Student: The target is a helix-turn-helix protein from Saccharopolyspora spinosa, with this sequence: MPSDAQPTKMAGMEILGVKPRDVVEFVTLMRRLKQESQLTYRQLEERAAARGEILARSTLADVLGGKRLPRPELLTAFVHACGRGSEATAWLDALDVIARREALEHGLGKADSTG

The starting binder is an antibody Fv: VH: EVQLQQSGAELVKPGASVKLSCTASGFTFSDSSMHWVKQRPEQGLEWIGRIKTYDGNTKYDPKFQGKATITADTSSNTAYLQLSSLTSEDTAVYYCARNFGFDYWGQGTTLTVSS VL: DIVLTQSQKFMSTSVGDRVSVTCKASQNVEDFLAWYQQKPGQSPKALIYSAKFRFSGVPDRFTGSGSGTDFTLTISNVQSEDLAEYFCQQGNKLPYTFGGGTKLEIK

Co-folded model of the target and the binder:
């Protein structure tokens, strides 16, 4: 079997059949994944713990409520707990694209203010 | 590229059983959810049930409990729908579909139950 | 079971028009509502997920709106290839259910 030495970046951004364009769409896809799993927040936390991963229920609820993007570690644990671990790289790639786009849209002039 | 290839048309007698298949390629089958949908011209689309290929967990519409049995074989990337005690009401096109929000559908299998 | 009602079974329109297909749920389905297109002789094709977001490759002229119980699929600048039946589907509660469909005819 040939090894895949070259990442398929654009194809890897598709999650659940879409390429999310912003934070709202990305989080919407996370809510859809949780809905498909048919697992409660408690069950997801337990499944993550069984893999040695941390998926704090309150943090996940904040993310799914649309308040912020997840950190990569939380996203990985979430995708694994939902039973879609083989897609984790695609989710992380999509997250990275969204995060970079958000930074550009909110300006590079959001500098640390000193004084 | 995602493909769902379904088995060919079936003509069967009332009272018999049939097993329809749906072979997947282009994605990680063992990390997915496979659904079956029945379509009749005047009754539209009816969700039959689904199997989570990760753990084999199944759920069915109560209307199909006892009629339908959904299984999966991860070694062959194939989901199956078995229908028992066939009647004319089972004459339909049966689709397999991937994941919640059914982003990919098979081509359909026509089942005709004729006395 | 959550019943999805598409009150318009048939609609007729012309190329370039704007049409709206409605879907009403018997219970709150939040935004777990999808739209599918089925052209004659073909299997369903995914159009809209989560009420308002397009699947990859779906033209911008297809837009979804609504939440809770009242949902709309709007097709702007209708094209001849939009001749199809359109179904809504809820994924909020098992069993998942579909609307009865709306057949769009193009004059």
């Amino acid at each position: 079997m040939p090894s895949d030495a070259q990442p398929t970046k654009m194809a890897g951004m598709e999650i659940l059949g879409v390429k999310p364009r912003d934070v709202v769409e990305f989080v919407t896809l996370m809510r859809r994944l949780k809905q498909e799993s048919q697992l409660t927040y408690r069950q997801l936390e337990e499944r993550a713990a069984a893999r040695g991963e941390i998926l704090a229920r309150s943090t996940l609820a904040d993310v799914l409520g649309g308040k912020r993007l997840p950190r990569p570690e939380l996203l990985t644990a979430f995708v694994h707990a939902c039973g879609r671990g083989s897609e984790a790289t695609a989710w992380l790639d999509a997250l990275d694209v969204i995060a970079r786009r958000e930074a550009l849209e909110h300006g590079l002039g959001k500098a640390d203010s000193t004084g | 590229e995602v493909q769902l290839q379904q088995s060919g048309a079936e003509l069967v007698k009332p009272g018999a059983s049939v097993k329809l298949s749906c072979t997947a390629s282009g994605f990680t089958f063992s990390d997915s959810s496979m659904h079956w949908v029945k379509q009749r011209p005047e009754q539209g689309l009816e969700w039959i049930g689904r199997i989570k290929t990760y753990d084999g967990n199944t759920k069915y519409d109560p209307k199909f409990q006892g009629k339908a049995t959904i299984t999966a074989d991860t070694s062959s990337n194939t989901a199956y729908l078995q229908l028992s005690s066939l009647t004319s009401e089972d004459t339909a096109v049966y689709y397999c579909a991937r994941n919640f929000g059914f982003d990919y559908w098979g081509q359909g299998t026509t089942l005709t139950v004729s006395s | 079971d959550i019943v999805l009602t598409q009150s318009q079974k048939f609609m007729s329109t012309s190329v370039g028009d704007r049409v709206s297909v409605t879907c009403k749920a018997s219970q709150n389905v939040e935004d777990f509502l999808a739209w599918y297109q089925q052209k004659p002789g073909q299997s369903p094709k995914a159009l809209i997920y989560s009420a308002k977001f397009r699947f990859s490759g779906v033209p911008d002229r297809f837009t979804g709106s609504g939440s809770g119980t009242d949902f709309t699929l709007t097709i702007s600048n209708v094209q001849s290839e939009d001749l199809a039946e359109y179904f809504c589907q809820q994924g909020n509660k098992l069993p998942y259910t579909f609307g009865g469909g709306t057949k769009l005819e193009i004059k």

Numbering is sequential along each chain. Where does the antibody sit?

Tutor: Mostly on helices, around target residues E14 to V18, E25 to Q38 and R84 to S86. All structures and binding effects here are computed, not measured, and may be mistaken. We compare each variant with the parent, meaning the best design so far.

Student: Does the antibody bind better with heavy-chain F100H?

Tutor: No, it is predicted to bind much worse. In CDR-H3, F100 lies against target R32, Q35 and E36, and its backbone hydrogen-bonds to R32. Histidine yields no reliable pose, so I can only infer that this spot prefers a nonpolar side chain.

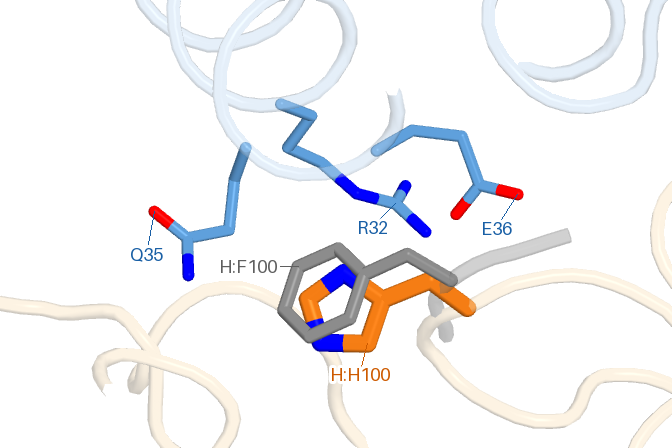
Heavy-chain F100H beside target R32, Q35 and E36, with the old side chain gray, the new one orange and target residues blue. Dashes in these pictures mark polar contacts in a single prediction; some don't hold up in repeat predictions, and the text doesn't count them.

Student: Could heavy-chain D31E give a tighter hold?

Tutor: No, the predicted hold stays similar. D31, in CDR-H1, hydrogen-bonds to the target backbone from R84 to S86 and to the S86 side chain. Glutamate keeps the G85 and S86 bonds and reaches G83, but gives up bonding to R84. The longer acid seems an even trade, so the parent stays.

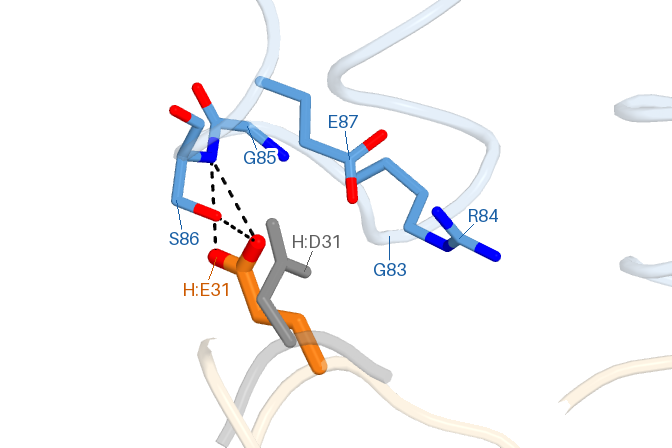
Heavy-chain D31E beside target G83 to E87.

Student: Should heavy-chain D31M bind worse than the parent?

Tutor: Yes, much worse in the prediction, with no dependable pose. Methionine lacks the carboxylate that accepts hydrogen bonds from target G85 and S86, which probably removes an anchor.

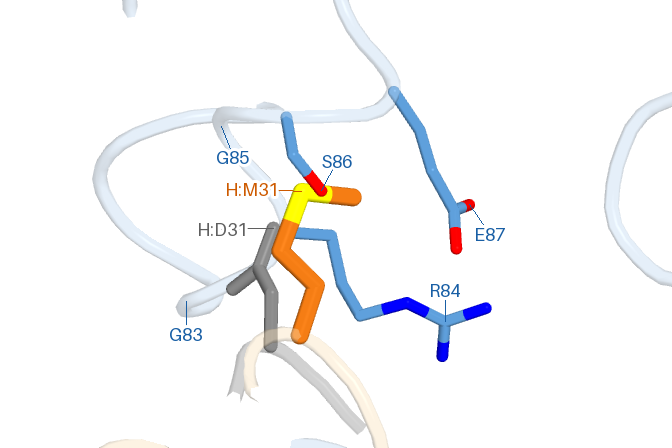
Heavy-chain D31M, overlaid on the parent's pose, beside target G83 to E87.

Student: Does heavy-chain S33Y improve binding?

Tutor: No, predicted binding is far worse. This CDR-H1 serine only grazes target E36, and with tyrosine the antibody cannot be placed confidently. There may be no room for a ring.

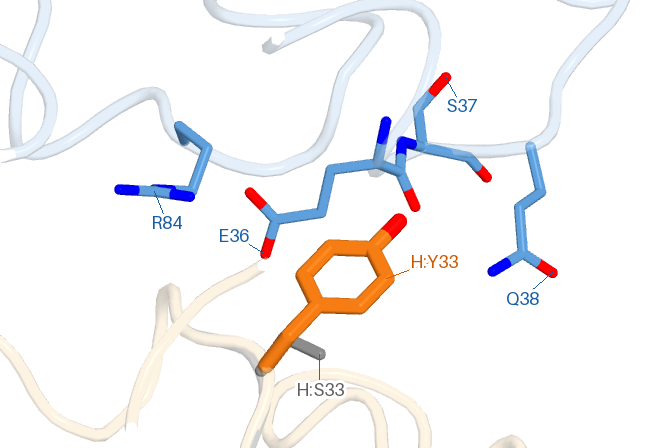
Heavy-chain S33Y, overlaid on the parent's pose, near target E36, S37, Q38 and R84.

Student: Could light-chain S56M tighten the hold?

Tutor: No, the modelled hold is looser. S56, in CDR-L2, hydrogen-bonds to target E14 and the G17 backbone. Methionine loses those bonds and rests on target K19 instead. Heavy-chain D31 also ends up near the like charge of target E87. A small polar residue seems better suited to this loop.

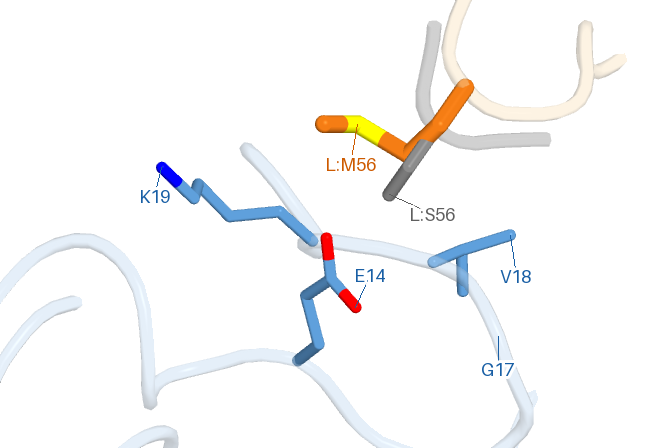
Light-chain S56M beside target E14, G17, V18 and K19.

Student: As we decide what to keep, should we expect light-chain N92R to bind worse?

Tutor: Yes, it is predicted to be worse than the parent. Both residues make the same backbone hydrogen bond from CDR-L3 to target Q35, so the contacts do not explain the drop.

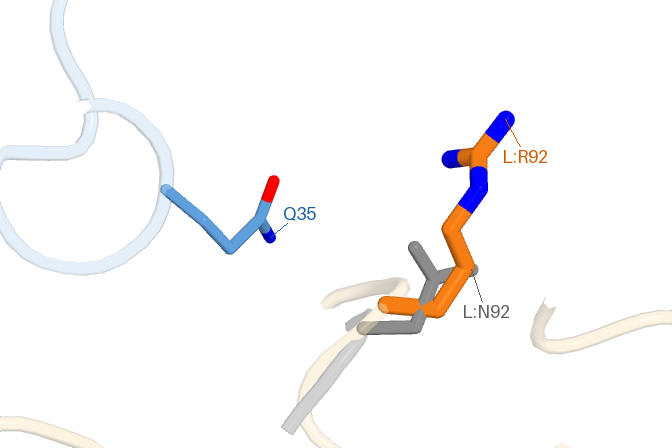
Light-chain N92R beside target Q35.

Student: Does the antibody bind better with heavy-chain F100L plus light-chain D31E and G91D?

Tutor: Yes, the prediction is better, and this becomes the parent. Heavy-chain L100 still lies against target Q35 and E36, while its backbone bond moves from R32 to E36. Light-chain E31, in CDR-L1, preserves the salt bridge to target R31. Light-chain D91, in CDR-L3, keeps glycine's backbone bond to target Q35 and adds a salt bridge to R32. That charge pair is a plausible benefit, but the mutations arrive together, so none can take the credit alone.

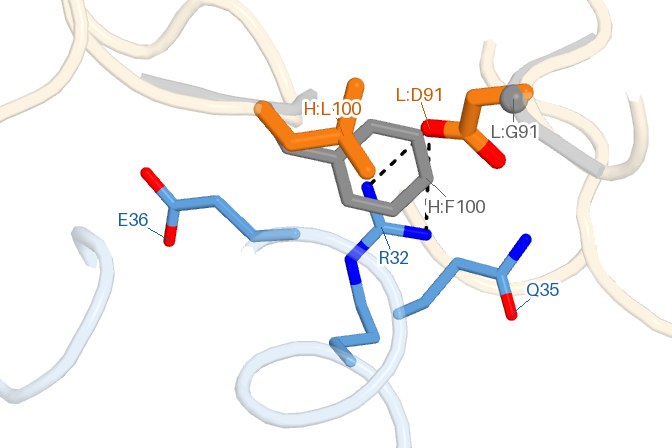
Heavy-chain F100L and light-chain G91D beside target R32, Q35 and E36.

Student: Could heavy-chain D103P strengthen the grip?

Tutor: Yes, a tighter grip is predicted, and we carry it forward. In CDR-H3, aspartate touches target G17, whereas proline settles against L16. Heavy-chain R98 gains a salt bridge to target E87, though it also nears R84, and heavy-chain L100 meets target R32. Proline may suit the nonpolar neighbor and steady the loop.

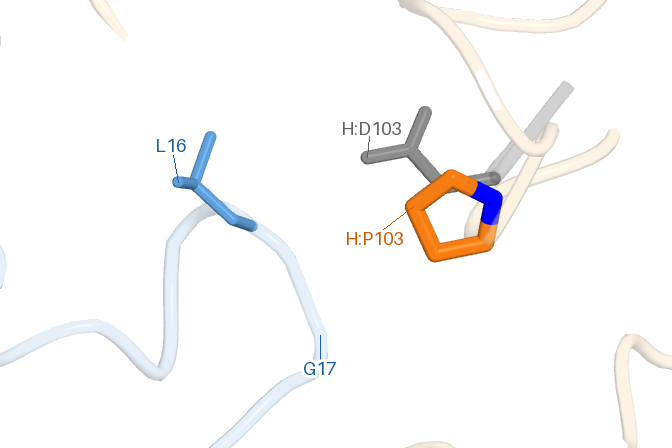
Heavy-chain D103P beside target L16 and G17.

Student: Would light-chain Y49R bind worse than this parent?

Tutor: Yes, far worse by the prediction, and no convincing pose emerges. This framework tyrosine lies against target V18, E25, L29 and R32 and hydrogen-bonds to E25. Arginine probably replaces the ring's packing poorly while bringing positive charge near R32.

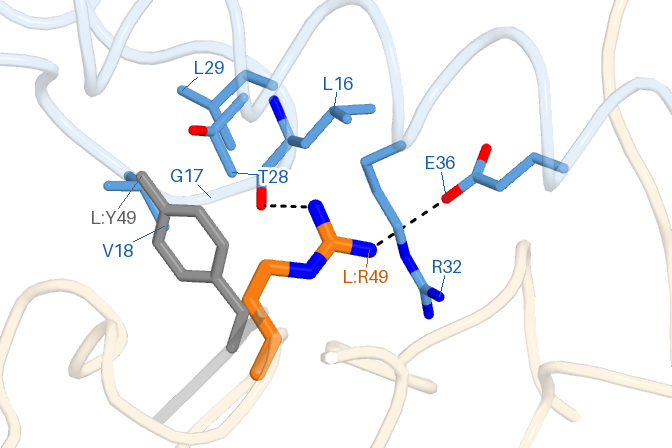
Light-chain Y49R, overlaid on the parent's pose, near target V18, T28, L29 and R32.

Student: Is binding better with light-chain F55W?

Tutor: No, it is predicted to be worse. F55, in CDR-L2, rests on target V18, and tryptophan spreads onto L16 and G17 too. However, heavy-chain Y104 loses target G17 and heavy-chain L100 loses target R32. The larger ring seems to gain contact at its neighbors' expense.

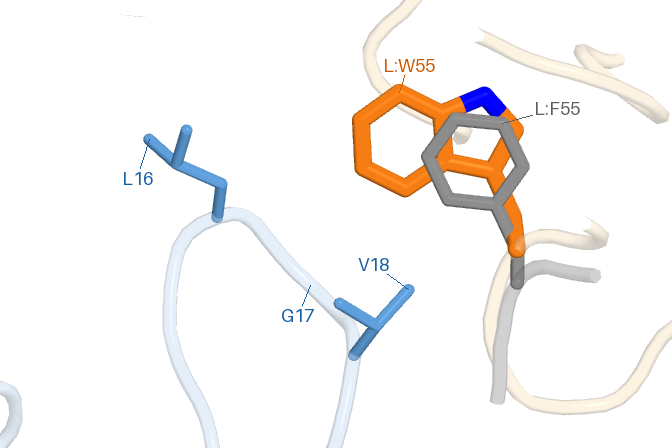
Light-chain F55W beside target L16, G17 and V18.

Student: Could heavy-chain N99S give a firmer hold?

Tutor: Yes, the computed hold is firmer, making this the new parent. Here the CDR-H3 asparagine merely rests against target R84. Serine hydrogen-bonds to both E36 and R84, and heavy-chain G101 gains a backbone bond to target E36. The shorter side chain apparently fits well between them, even though light-chain D91 now sits near E36's like charge.

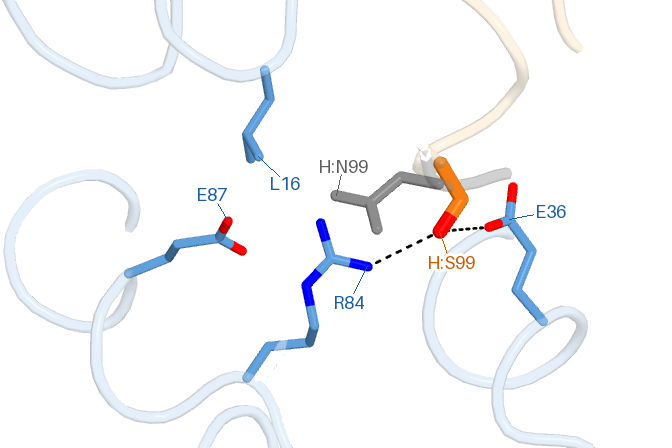
Heavy-chain N99S among target L16, E36, R84 and E87.

Student: Should heavy-chain Y54G and G101S with light-chain D91T bind worse?

Tutor: Yes, worse than the parent in the model. Heavy-chain Y54, in CDR-H2, hydrogen-bonds to target R47 and packs against R47 and G83, while glycine makes no lasting contact. Heavy-chain S101 lacks glycine's backbone bond to target E36. Light-chain T91 trades the salt bridge to target R32 for a backbone bond to Q35. Any of these losses could be responsible.

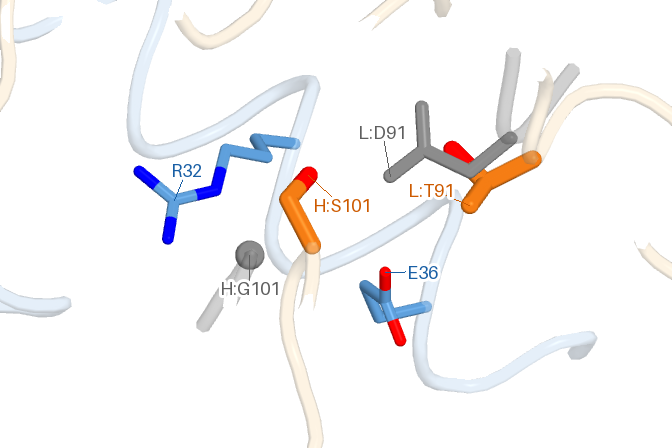
Light-chain D91T and heavy-chain G101S beside target R32 and E36.

Student: Does combining heavy-chain Y104R with light-chain F32L and Y96I improve binding?

Tutor: No, predicted binding is much worse, without a trustworthy pose. In the parent, heavy-chain Y104 covers target I15 to G17 and hydrogen-bonds to the E14 and I15 backbone. Light-chain F32 lies against target R32 and Q35, and light-chain Y96 hydrogen-bonds to target Q38. Losing these rings probably strips both packing and hydrogen bonds, but their shares cannot be separated.

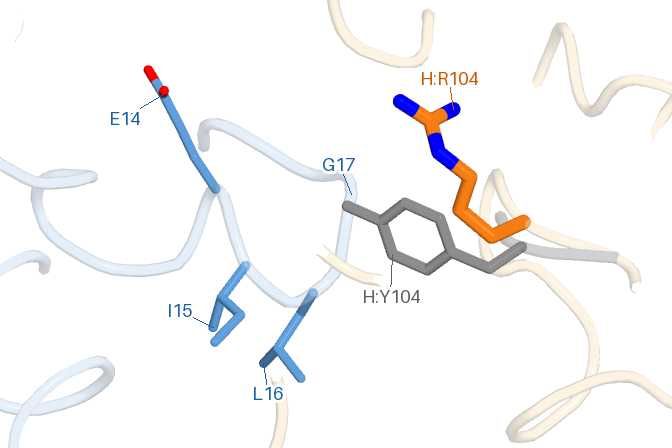
Heavy-chain Y104R, overlaid on the parent's pose, beside target E14 to G17.

Student: Could light-chain S50P tighten the hold?

Tutor: No, a far looser hold is predicted, and the pose is uncertain. S50, in CDR-L2, hydrogen-bonds to target R32. Proline has no hydroxyl to offer and may also distort the loop.

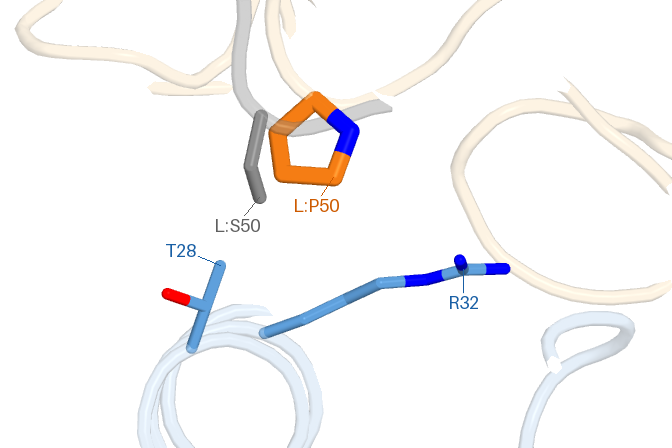
Light-chain S50P near target T28 and R32.

Student: Should we expect light-chain D91K to bind worse than the parent?

Tutor: Yes, it is predicted to be much worse. Lysine swaps the salt bridge to target R32 for one to E36, relieving aspartate's like-charge contact. But heavy-chain S99 loses its hydrogen bond to target E36 and its backbone bond to R84. I infer that pairing with R32 matters more, and that lysine competes with CDR-H3 for E36.

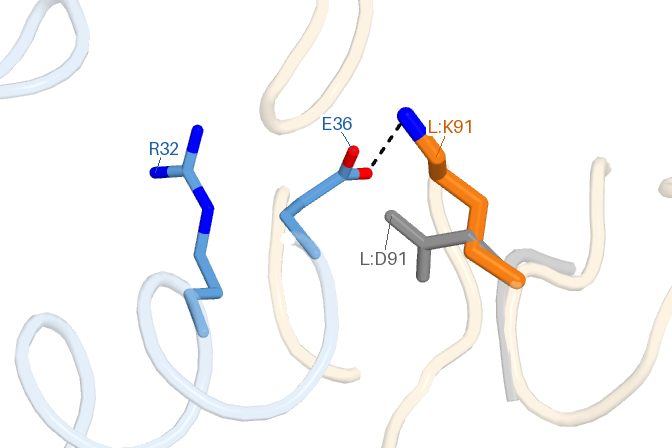
Light-chain D91K beside target R32 and E36.

Student: Does heavy-chain D31H make for better binding?

Tutor: No, modelled binding is far worse. Histidine touches target S86 and bonds to the G83 backbone, but loses aspartate's hydrogen bonds to R84, G85 and S86. Together with the glutamate and methionine results, this suggests the position needs an acid.

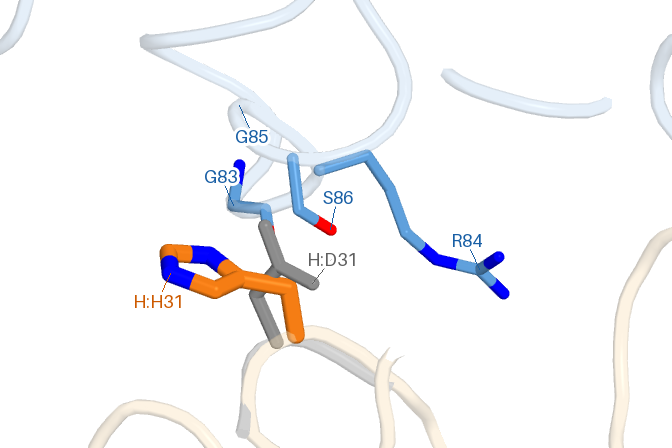
Heavy-chain D31H beside target G83 to S86.

Student: Could light-chain F55I give a tighter grip?

Tutor: No, the predicted grip is looser. Isoleucine only brushes target G17 and V18, where phenylalanine packs against V18, and CDR-H3 contacts rearrange. Since tryptophan also does worse, phenylalanine seems the closest fit in size and shape.

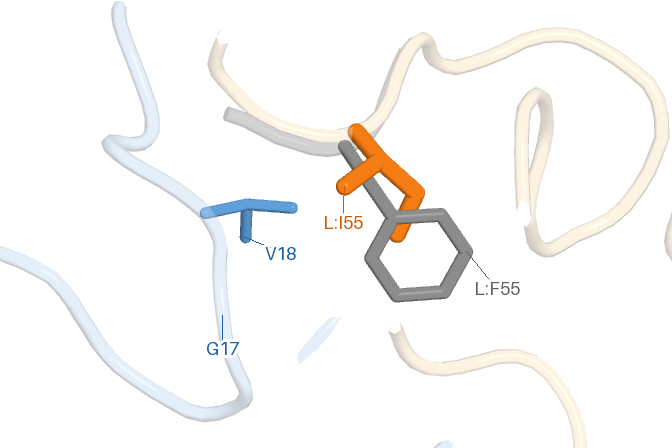
Light-chain F55I beside target G17 and V18.

Student: Would heavy-chain Y54N with light-chain D91N and N92Q bind worse?

Tutor: Yes, the prediction falls below the parent. Heavy-chain N54 hardly reaches target R47 and G83, which tyrosine contacts. Light-chain N91 hydrogen-bonds to target E36 but forfeits the R32 salt bridge. Light-chain Q92 keeps the backbone bond to target Q35 but loses the side-chain one. Again, no single mutation can be blamed.

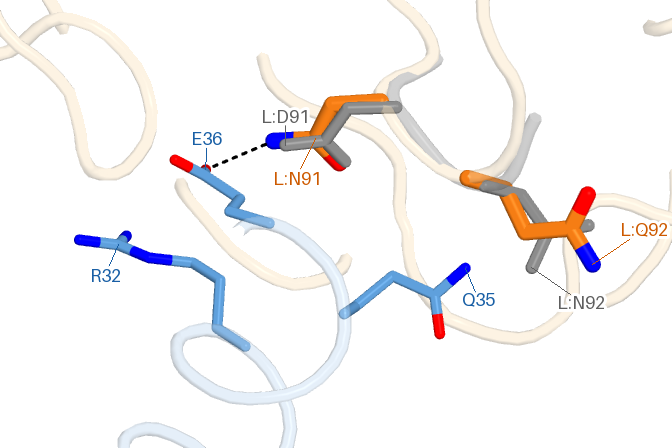
Light-chain D91N and N92Q beside target R32, Q35 and E36.

Student: Which design comes out best overall?

Tutor: The one with heavy-chain N99S, F100L and D103P and light-chain D31E and G91D. It has a confidently modelled interface and is predicted to bind far better than the start. Its sequence is: VH: EVQLQQSGAELVKPGASVKLSCTASGFTFSDSSMHWVKQRPEQGLEWIGRIKTYDGNTKYDPKFQGKATITADTSSNTAYLQLSSLTSEDTAVYYCARSLGFPYWGQGTTLTVSS VL: DIVLTQSQKFMSTSVGDRVSVTCKASQNVEEFLAWYQQKPGQSPKALIYSAKFRFSGVPDRFTGSGSGTDFTLTISNVQSEDLAEYFCQQDNKLPYTFGGGTKLEIK

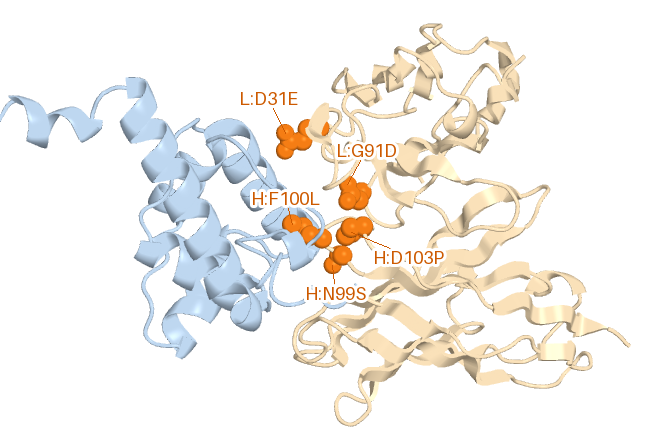
The whole final complex, with the target pale blue, the antibody pale orange and side chains that differ from the start as orange spheres.

Student: So what does this target want from a binder?

Tutor: Around target R32 and E36, the predictions favor an acid at light-chain 91 and serine at light-chain 50, both engaging R32. They favor serine at heavy-chain 99, linking target E36 and R84, and a nonpolar residue at heavy-chain 100, where leucine lies against target R32, L33, E36 and W91. On the flanks, an acid at heavy-chain 31 holds target G85 and S86, and one at light-chain 31 pairs with target R31.

Along target L16 to L29, they favor proline at heavy-chain 103 and, on the light chain, tyrosine at 49, phenylalanine at 55 and serine at 56. The aromatics at heavy-chain 54 and 104 and light-chain 32 and 96 look worth keeping, though they are only changed in groups.

The predictions argue against positive charge at light-chain 49, 91 or 92, bulk at heavy-chain 33, histidine at heavy-chain 100, proline at light-chain 50 and losing the acid at heavy-chain 31. They also disfavor a new contact that comes at the cost of a neighbor's.